The target is a type II toxin-antitoxin system HicA family toxin from Aphanothecaceae.

Target sequence: MNYPKIRYRELEKVILSLNFISLSTEGTQKVFEHPSGALIILPDYSENQEVSPTHIAAIARILDEFNIMNKLDFETFLENSLSFSTK

Starting nanobody, numbered sequentially along the chain: DVQLVESGGGLVHPGGSLRLSCAASGRTSSTDANGWFRQAPGKDREFVAAIISRGGYTYYADSVQGRFTISRDNDKNSVYLQMNSLKPEDTAVYYCAAEERTYDDDERTETIYWGRGTQVTVSS

Co-folded model of the target and the binder:
Amino acid sequence: MNYPKIRYRELEKVILSLNFISLSTEGTQKVFEHPSGALIILPDYSENQEVSPTHIAAIARILDEFNIMNKLDFETFLENSLSFSTK
Amino acid sequence: DVQLVESGGGLVHPGGSLRLSCAASGRTSSTDANGWFRQAPGKDREFVAAIISRGGYTYYADSVQGRFTISRDNDKNSVYLQMNSLKPEDTAVYYCAAEERTYDDDERTETIYWGRGTQVTVSS
Repeated sequence: MNYPKIRYRELEKVILSLNFISLSTEGTQKVFEHPSGALIILPDYSENQEVSPTHIAAIARILDEFNIMNKLDFETFLENSLSFSTK
Repeated sequence: DVQLVESGGGLVHPGGSLRLSCAASGRTSSTDANGWFRQAPGKDREFVAAIISRGGYTYYADSVQGRFTISRDNDKNSVYLQMNSLKPEDTAVYYCAAEERTYDDDERTETIYWGRGTQVTVSS
């Protein structure tokens, strides 16, 4: 899968647009929960930090496993969301 | 090339609704996403909503989430923006957009086609 380069603040907006909610934690991790029970856990990225391809791939797998969005559709969704957000 | 024509704008009271239409013609089969943008007087153009051709997924600006709905009718080559619970701050010229993406030697190139815009005014 060829995912676009994405900064954390952009990825966060995408995650929230897919009906995840951000959960408060005592630690530094970024935690998001979907009504289906899917859980996305990321390290403490800063807003401008580029997200690791490994974490993007893990998110894609989670979305697919919980029938939120298949992997190919996620790649397309990221690309289009980023393109429109920069116009 | 793709041509886009917006319609459905007008004057409405706060709390009212409007439905914008965007008719697409020309080479529409290569469109990867459609969207709506708006520009209020004295402000920069801003993103409102998008619909992705693959899968039909939608994405909204925070300021319109839950009030606006984008949809597409592929048979009519048309994109719609249903605007509910309108507020004075929604007053703007609304532009329809179509995005075509091409990959040349693994580099992505985006072309965006714009409509001429339709005025929406929300006023008491």

All structures and binding effects here are predicted by computer, and none has been measured.

The first step makes two mutations in the binder's CDR3, Y103H and I112L. Tyr103 hydrogen-bonds to the target's Glu79, and Ile112 rests against its Phe84 and Lys87. The pair is predicted to diminish binding. No reliable pose emerges, but histidine's shorter reach or leucine's different branching could be responsible.

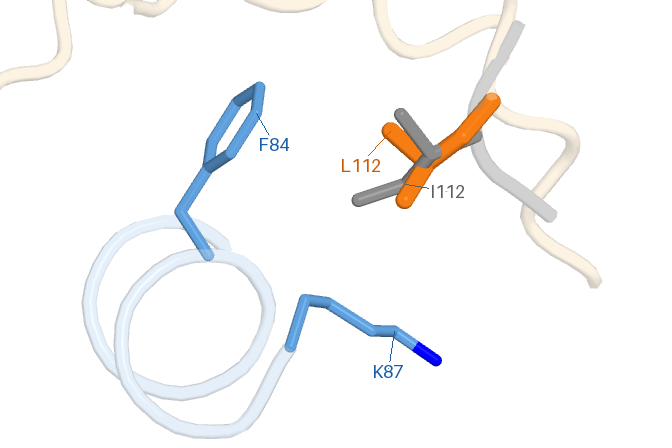
I112L beside target Phe84 and Lys87, with the old side chain gray, the new one orange and target residues blue. The close-ups each come from a single predicted structure, whose polar contacts are dashed; the text goes by what most predictions agree on, which may be fewer bonds.

Y103R and I112G alter the same contacts with target Glu79, Phe84 and Lys87. They are predicted to destabilize the complex, and the binder's placement is uncertain. Arginine could in principle pair with glutamate, but glycine leaves no side chain to cover the phenylalanine.

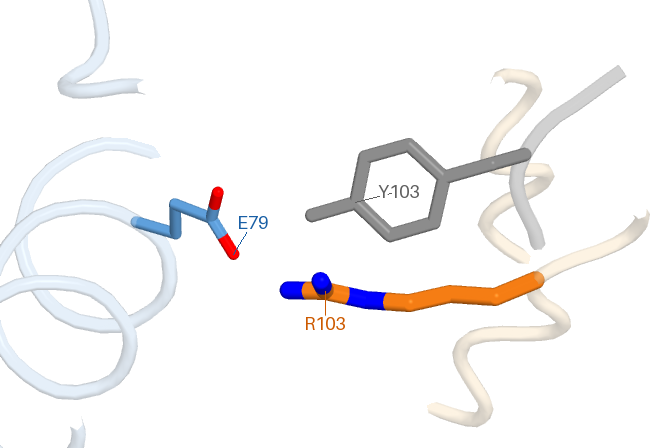
Y103R near target Glu79, overlaid on the parent's pose.

Next come N34I in CDR1 and G55H in CDR2, where the old residues only graze the target's Phe84 and Asp73, respectively. This combination is predicted to diminish binding. No dependable model results, and such faint original contacts do not explain the loss.

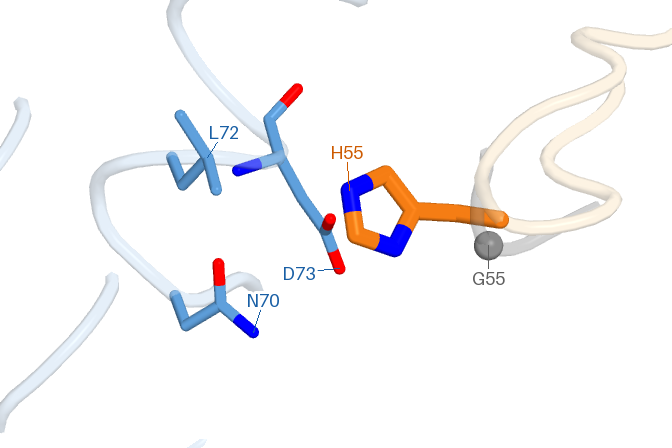
G55H near target Asn70, Leu72 and Asp73, overlaid on the parent's pose.

G55H, at the edge of target Asp73, is now paired with Y57W. Binder Tyr57 lies against the target's Met69, Asp73 and Phe77 and hydrogen-bonds to the aspartate. The mutations are predicted to destabilize the complex, whose geometry is unresolved. Both G55H variants fare worse, so the loop may need glycine's flexibility or small size.

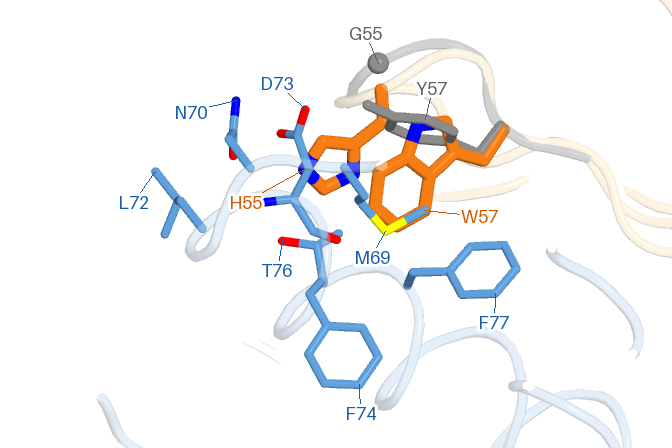
Y57W and G55H near target Met69, Asp73 and Phe77, overlaid on the parent's pose.

S53T and R54S change neighbors in CDR2. Ser53 has no consistent partner, while Arg54 leans on the target's Leu72 and Thr76 and forms a salt bridge with its Asp73. Binding is predicted to diminish. There is no trustworthy pose, but serine offers neither arginine's charge nor its reach.

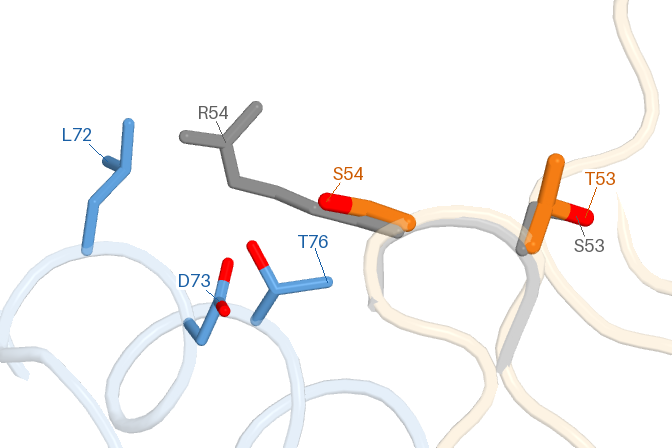
R54S and S53T near target Leu72, Asp73 and Thr76, overlaid on the parent's pose.

D32T replaces a CDR1 residue that brushes target Asn80, and Y59T replaces a CDR2 ring lying on target Ser17 and Ser81. Together they are predicted to destabilize the complex. The arrangement is uncertain, though threonine is probably too short to cover the same surface as tyrosine.

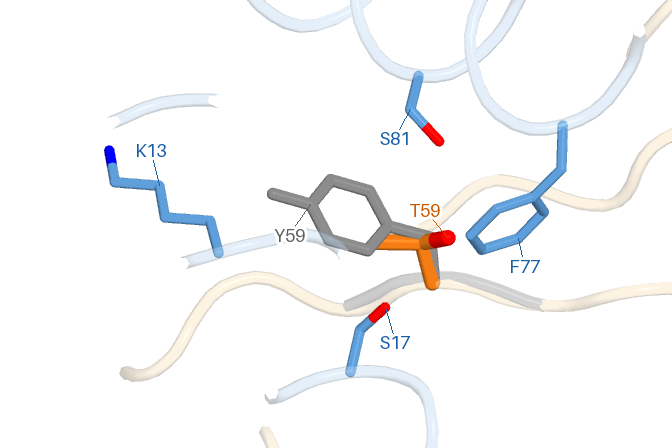
Y59T near target Lys13, Ser17, Phe77 and Ser81, overlaid on the parent's pose.

N34T, at the fringe of target Phe84, accompanies R54S, which again removes the arginine meeting target Leu72, Asp73 and Thr76. This step is predicted to diminish binding sharply and gives no convincing pose. Two losses with R54S suggest that the arginine matters, although neither isolates it.

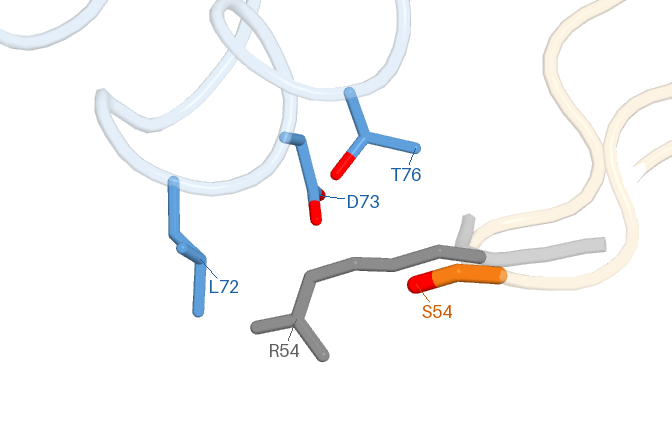
R54S near target Leu72, Asp73 and Thr76, overlaid on the parent's pose.

E99L and I112F both fall in CDR3. Glu99 hydrogen-bonds to the target's Ser83 and lies against its Phe84, while Ile112 touches target Phe84 and Lys87. The pair is predicted to boost binding and becomes the parent.

Leu99 gives up the hydrogen bond but stays on Phe84, and Phe112 adds Ser83 to the target residues that isoleucine reached. Binder Arg101 gains hydrogen bonds to target Ser83 and the backbone of Glu79. Binder Phe47 reaches target Ser85, while binder Arg108 loses its packing against Glu79. Surrounding the target's aromatic ring with nonpolar groups probably costs less than burying a charge beside it, though the credit cannot be divided between the mutations.

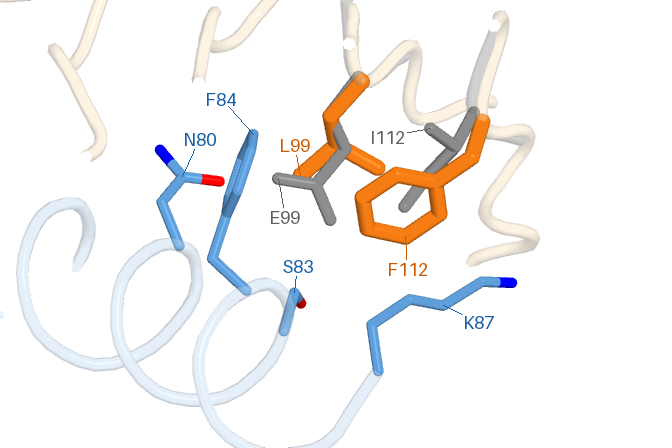
E99L and I112F with target Asn80, Ser83, Phe84 and Lys87.

On this parent, R54L replaces the arginine resting on target Leu72 and Thr76, and L99F enlarges the leucine on target Phe84. They are predicted to destabilize the complex greatly. Leu54 now meets the target's Asp73, Thr76 and Phe77, and Phe99 its Asn80, Ser83 and Phe84. Other contacts rearrange, with binder Ala33, Tyr57 and Phe112 losing target Asn80, Asp73 and Ser83, respectively. New contacts need not be good ones: leucine cannot balance the aspartate's charge, and the larger ring may displace its neighbors.

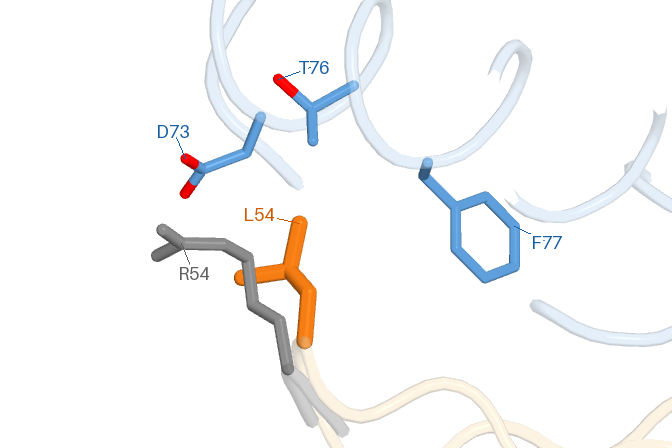
R54L with target Asp73, Thr76 and Phe77, the parent overlaid on the new pose.

G35V adds a side chain where CDR1 skims target Phe84, and Y57A removes the ring lying across target Met69, Asp73 and Phe77. Predicted binding diminishes steeply, with no reliable pose. Alanine presumably leaves the methionine and phenylalanine uncovered, and valine may not fit in glycine's place.

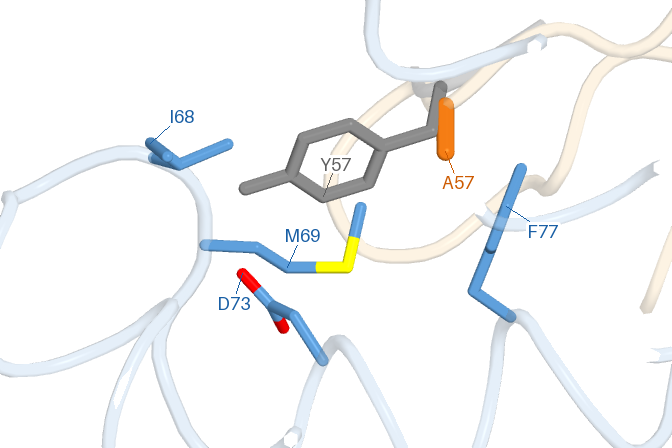
Y57A near target Ile68, Met69, Asp73 and Phe77, overlaid on the parent's pose.

D32N and G35D alter CDR1 residues that lightly touch the target's Asn80 and Phe84, respectively. A large destabilization of the complex is predicted. The binder's position is unclear, but Asp35 would bring both bulk and charge close to a hydrophobic ring.

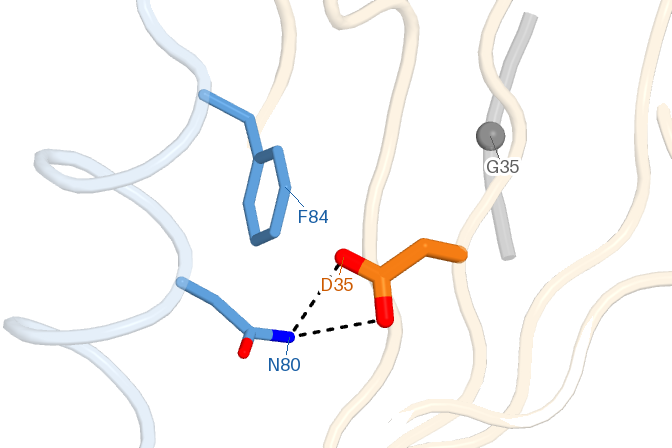
G35D with target Asn80 and Phe84.

A50Q in CDR2 comes with F112Y. Both old residues contact target Phe84, and Phe112 also reaches target Ser83 and Lys87. The mutations are predicted to diminish binding substantially. No dependable pose is available, but each adds a polar group that may lack a hydrogen-bond partner beside Phe84.

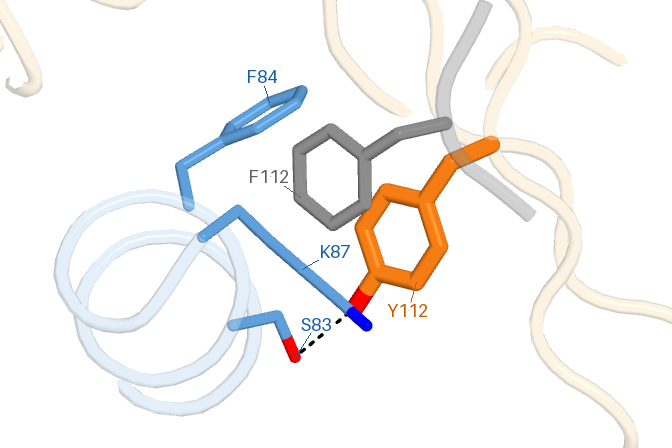
F112Y with target Ser83, Phe84 and Lys87.

N34T returns, this time with R108P in CDR3. Asn34 grazes target Phe84, and Arg108 forms a salt bridge with target Glu79. Predicted binding is essentially unchanged, and the parent is kept. Thr34 remains marginal, and Pro108 makes no lasting contact. The salt bridge therefore seems dispensable, perhaps because water competes well for exposed charges. Tolerance of Thr34 also points toward R54S as the cause of their earlier joint loss.

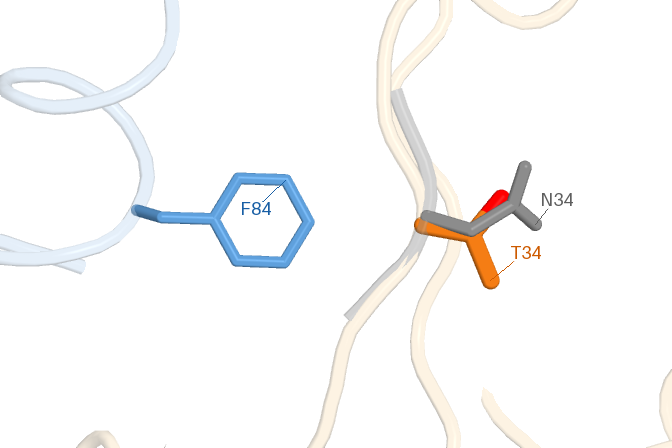
N34T beside target Phe84.

Y59E is combined with L99F. In this parent, Tyr59 spans the target's Lys13, Val14, Ser17, Phe77, Ser81 and Ser85, while Leu99 sits on its Phe84. The complex is predicted to be strongly destabilized, and its structure is uncertain. Glutamate might attract the lysine but would sacrifice a broad aromatic surface, and Phe99 may again be too bulky.

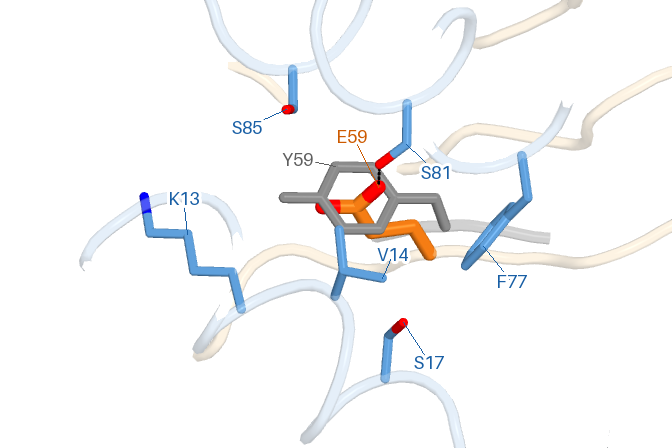
Y59E with target Lys13, Val14, Ser17, Phe77, Ser81 and Ser85.

Y57R replaces the ring on target Met69, Asp73 and Phe77, while E110R replaces a CDR3 glutamate hydrogen-bonded to target Ser83. This pair is predicted to diminish binding severely. Without a credible pose the cause is open, but arginine may suit the largely nonpolar patch poorly, and the charge reversal at binder position 110 could disrupt the serine contact.

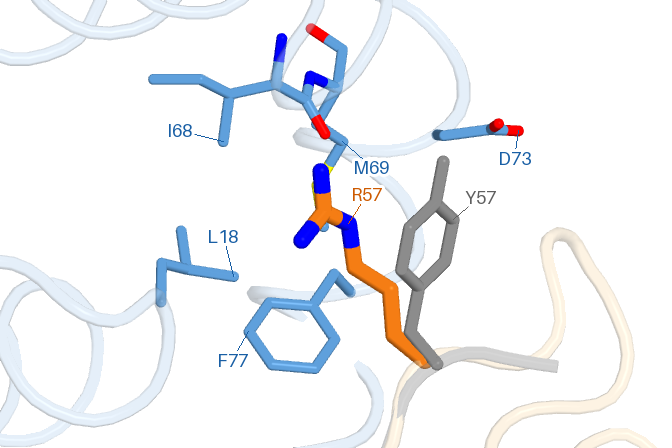
Y57R near target Leu18, Ile68, Met69, Asp73 and Phe77, overlaid on the parent's pose.

A33L enlarges a CDR1 residue tucked against target Asn80 and Phe84, and F112M swaps the ring on target Ser83, Phe84 and Lys87 for a flexible chain. They are predicted to destabilize the complex considerably, leaving no clear pose. Both new residues are hydrophobic, so shape is the likelier problem: leucine may crowd the site, and methionine lacks a flat face.

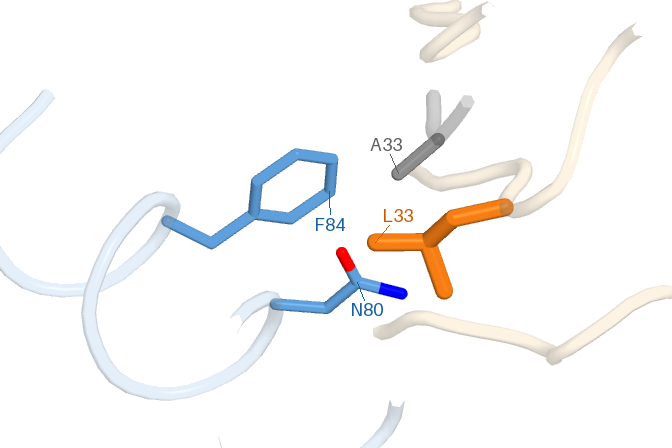
A33L with target Asn80 and Phe84.

D32Y changes the residue brushing target Asn80, and R108K shortens the partner of target Glu79. The prediction is greatly diminished binding, with the binder's placement in doubt. Lysine keeps the charge, and even proline was tolerated at that position, so the bulky Tyr32 is the stronger suspect.

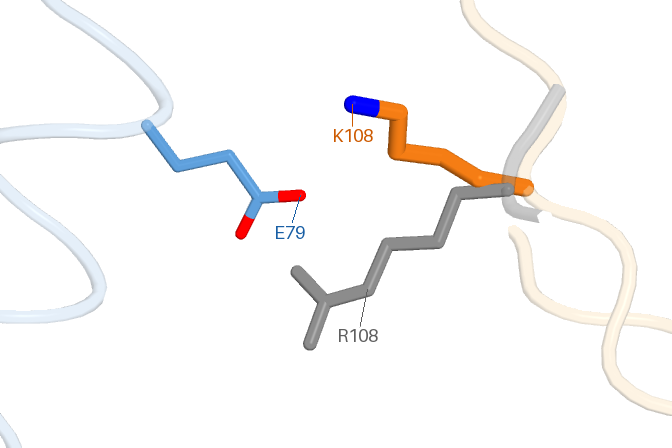
R108K beside target Glu79.

A50W and Y57W put two tryptophans into CDR2. Ala50 touches only target Phe84, while Tyr57 covers target Met69, Asp73 and Phe77. The pair is predicted to stabilize the complex and is carried forward as the parent.

Trp50 spreads over the target's Phe77, Asn80, Ser81 and Phe84. Trp57 keeps the tyrosine's partners, reaches target Leu18 and hydrogen-bonds to Asp73. Binder Ile52 gains target Thr76 as Arg54 loses it, while binder Ala33 and Phe47 lose target Asn80 and Ser85, respectively. The large rings probably fill unused space around the target's phenylalanines. Y57W fared worse alongside G55H on the starting design, so its accompanying residues appear to matter, and neither tryptophan can be credited alone.

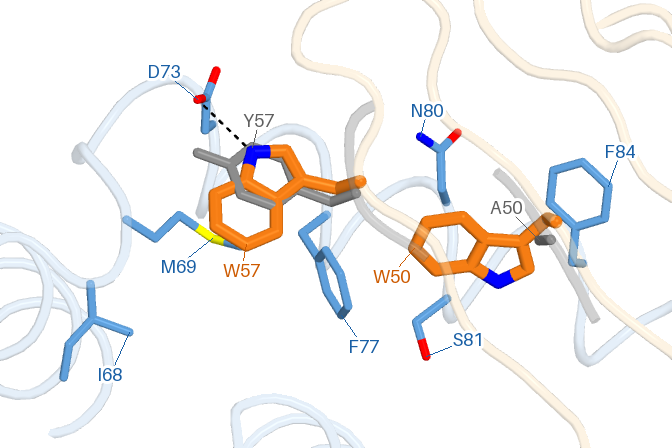
Y57W and A50W with target Met69, Asp73, Phe77, Asn80, Ser81 and Phe84.

I52R replaces the CDR2 isoleucine against target Thr76, Phe77 and Asn80. W57Y reverts the tryptophan that covers target Leu18, Met69, Asp73 and Phe77 and hydrogen-bonds to the aspartate. Together they are predicted to diminish binding sharply, with no reliable pose. Tyrosine served in earlier parents, so forcing a long, charged arginine against Phe77 is the more plausible cause.

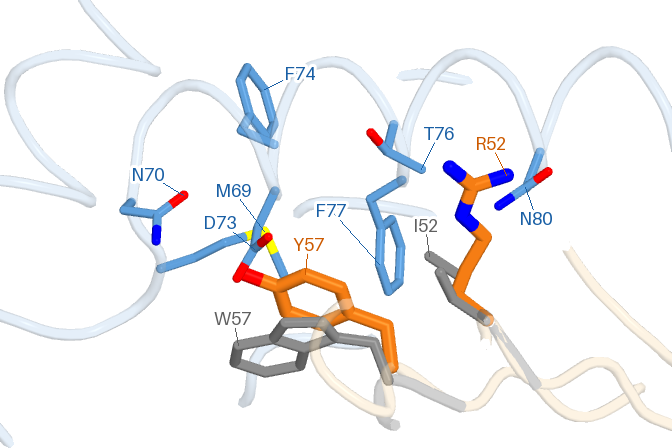
I52R and W57Y near target Met69, Asp73, Thr76, Phe77 and Asn80, overlaid on the parent's pose.

The best design carries A50W, Y57W, E99L and I112F. It is predicted to bind far better than the starting nanobody, with moderate confidence in the modelled interface.

Final sequence: DVQLVESGGGLVHPGGSLRLSCAASGRTSSTDANGWFRQAPGKDREFVAWIISRGGWTYYADSVQGRFTISRDNDKNSVYLQMNSLKPEDTAVYYCAALERTYDDDERTETFYWGRGTQVTVSS

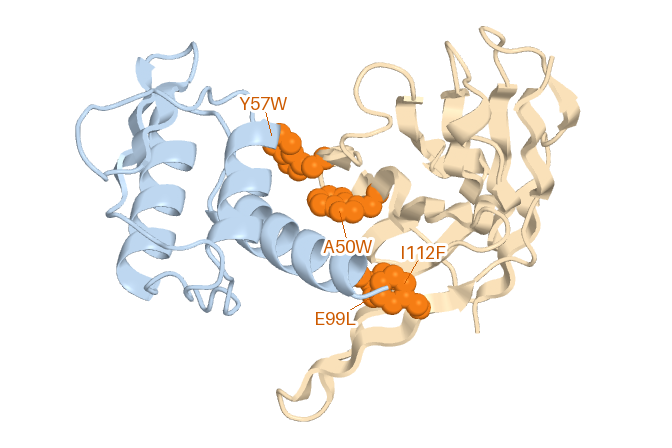
The final complex, with the target pale blue, the binder pale orange and the mutated side chains as orange spheres.

The predictions favor a binder that closely covers the target's helical face around Phe77 and Phe84. Target Phe84 is enclosed by binder Ala33, Trp50, Leu99 and Phe112, together with framework Phe37 and Phe47. The preferred pattern is a small residue at 33, a medium nonpolar one at 99 and aromatic rings at 50 and 112. Around target Phe77, the models favor nonpolar Ile52 and aromatic Trp57 and Tyr59, with Trp57 extending to target Leu18 and Met69.

Polar binder residues complete the modelled interface: Arg54 pairs with target Asp73, Arg101 hydrogen-bonds to target Asn80 and Ser83, and Glu110 also bonds to Ser83. Arg54 appears worth keeping, whereas the salt bridge from binder Arg108 to target Glu79 seems optional. The predictions argue against adding charged or polar groups beside the two phenylalanines, shrinking the rings at binder positions 57 and 59, replacing Gly35 or Gly55, and adding bulk at 32, 33 or 99. Because every step changes two residues, these preferences remain inferences.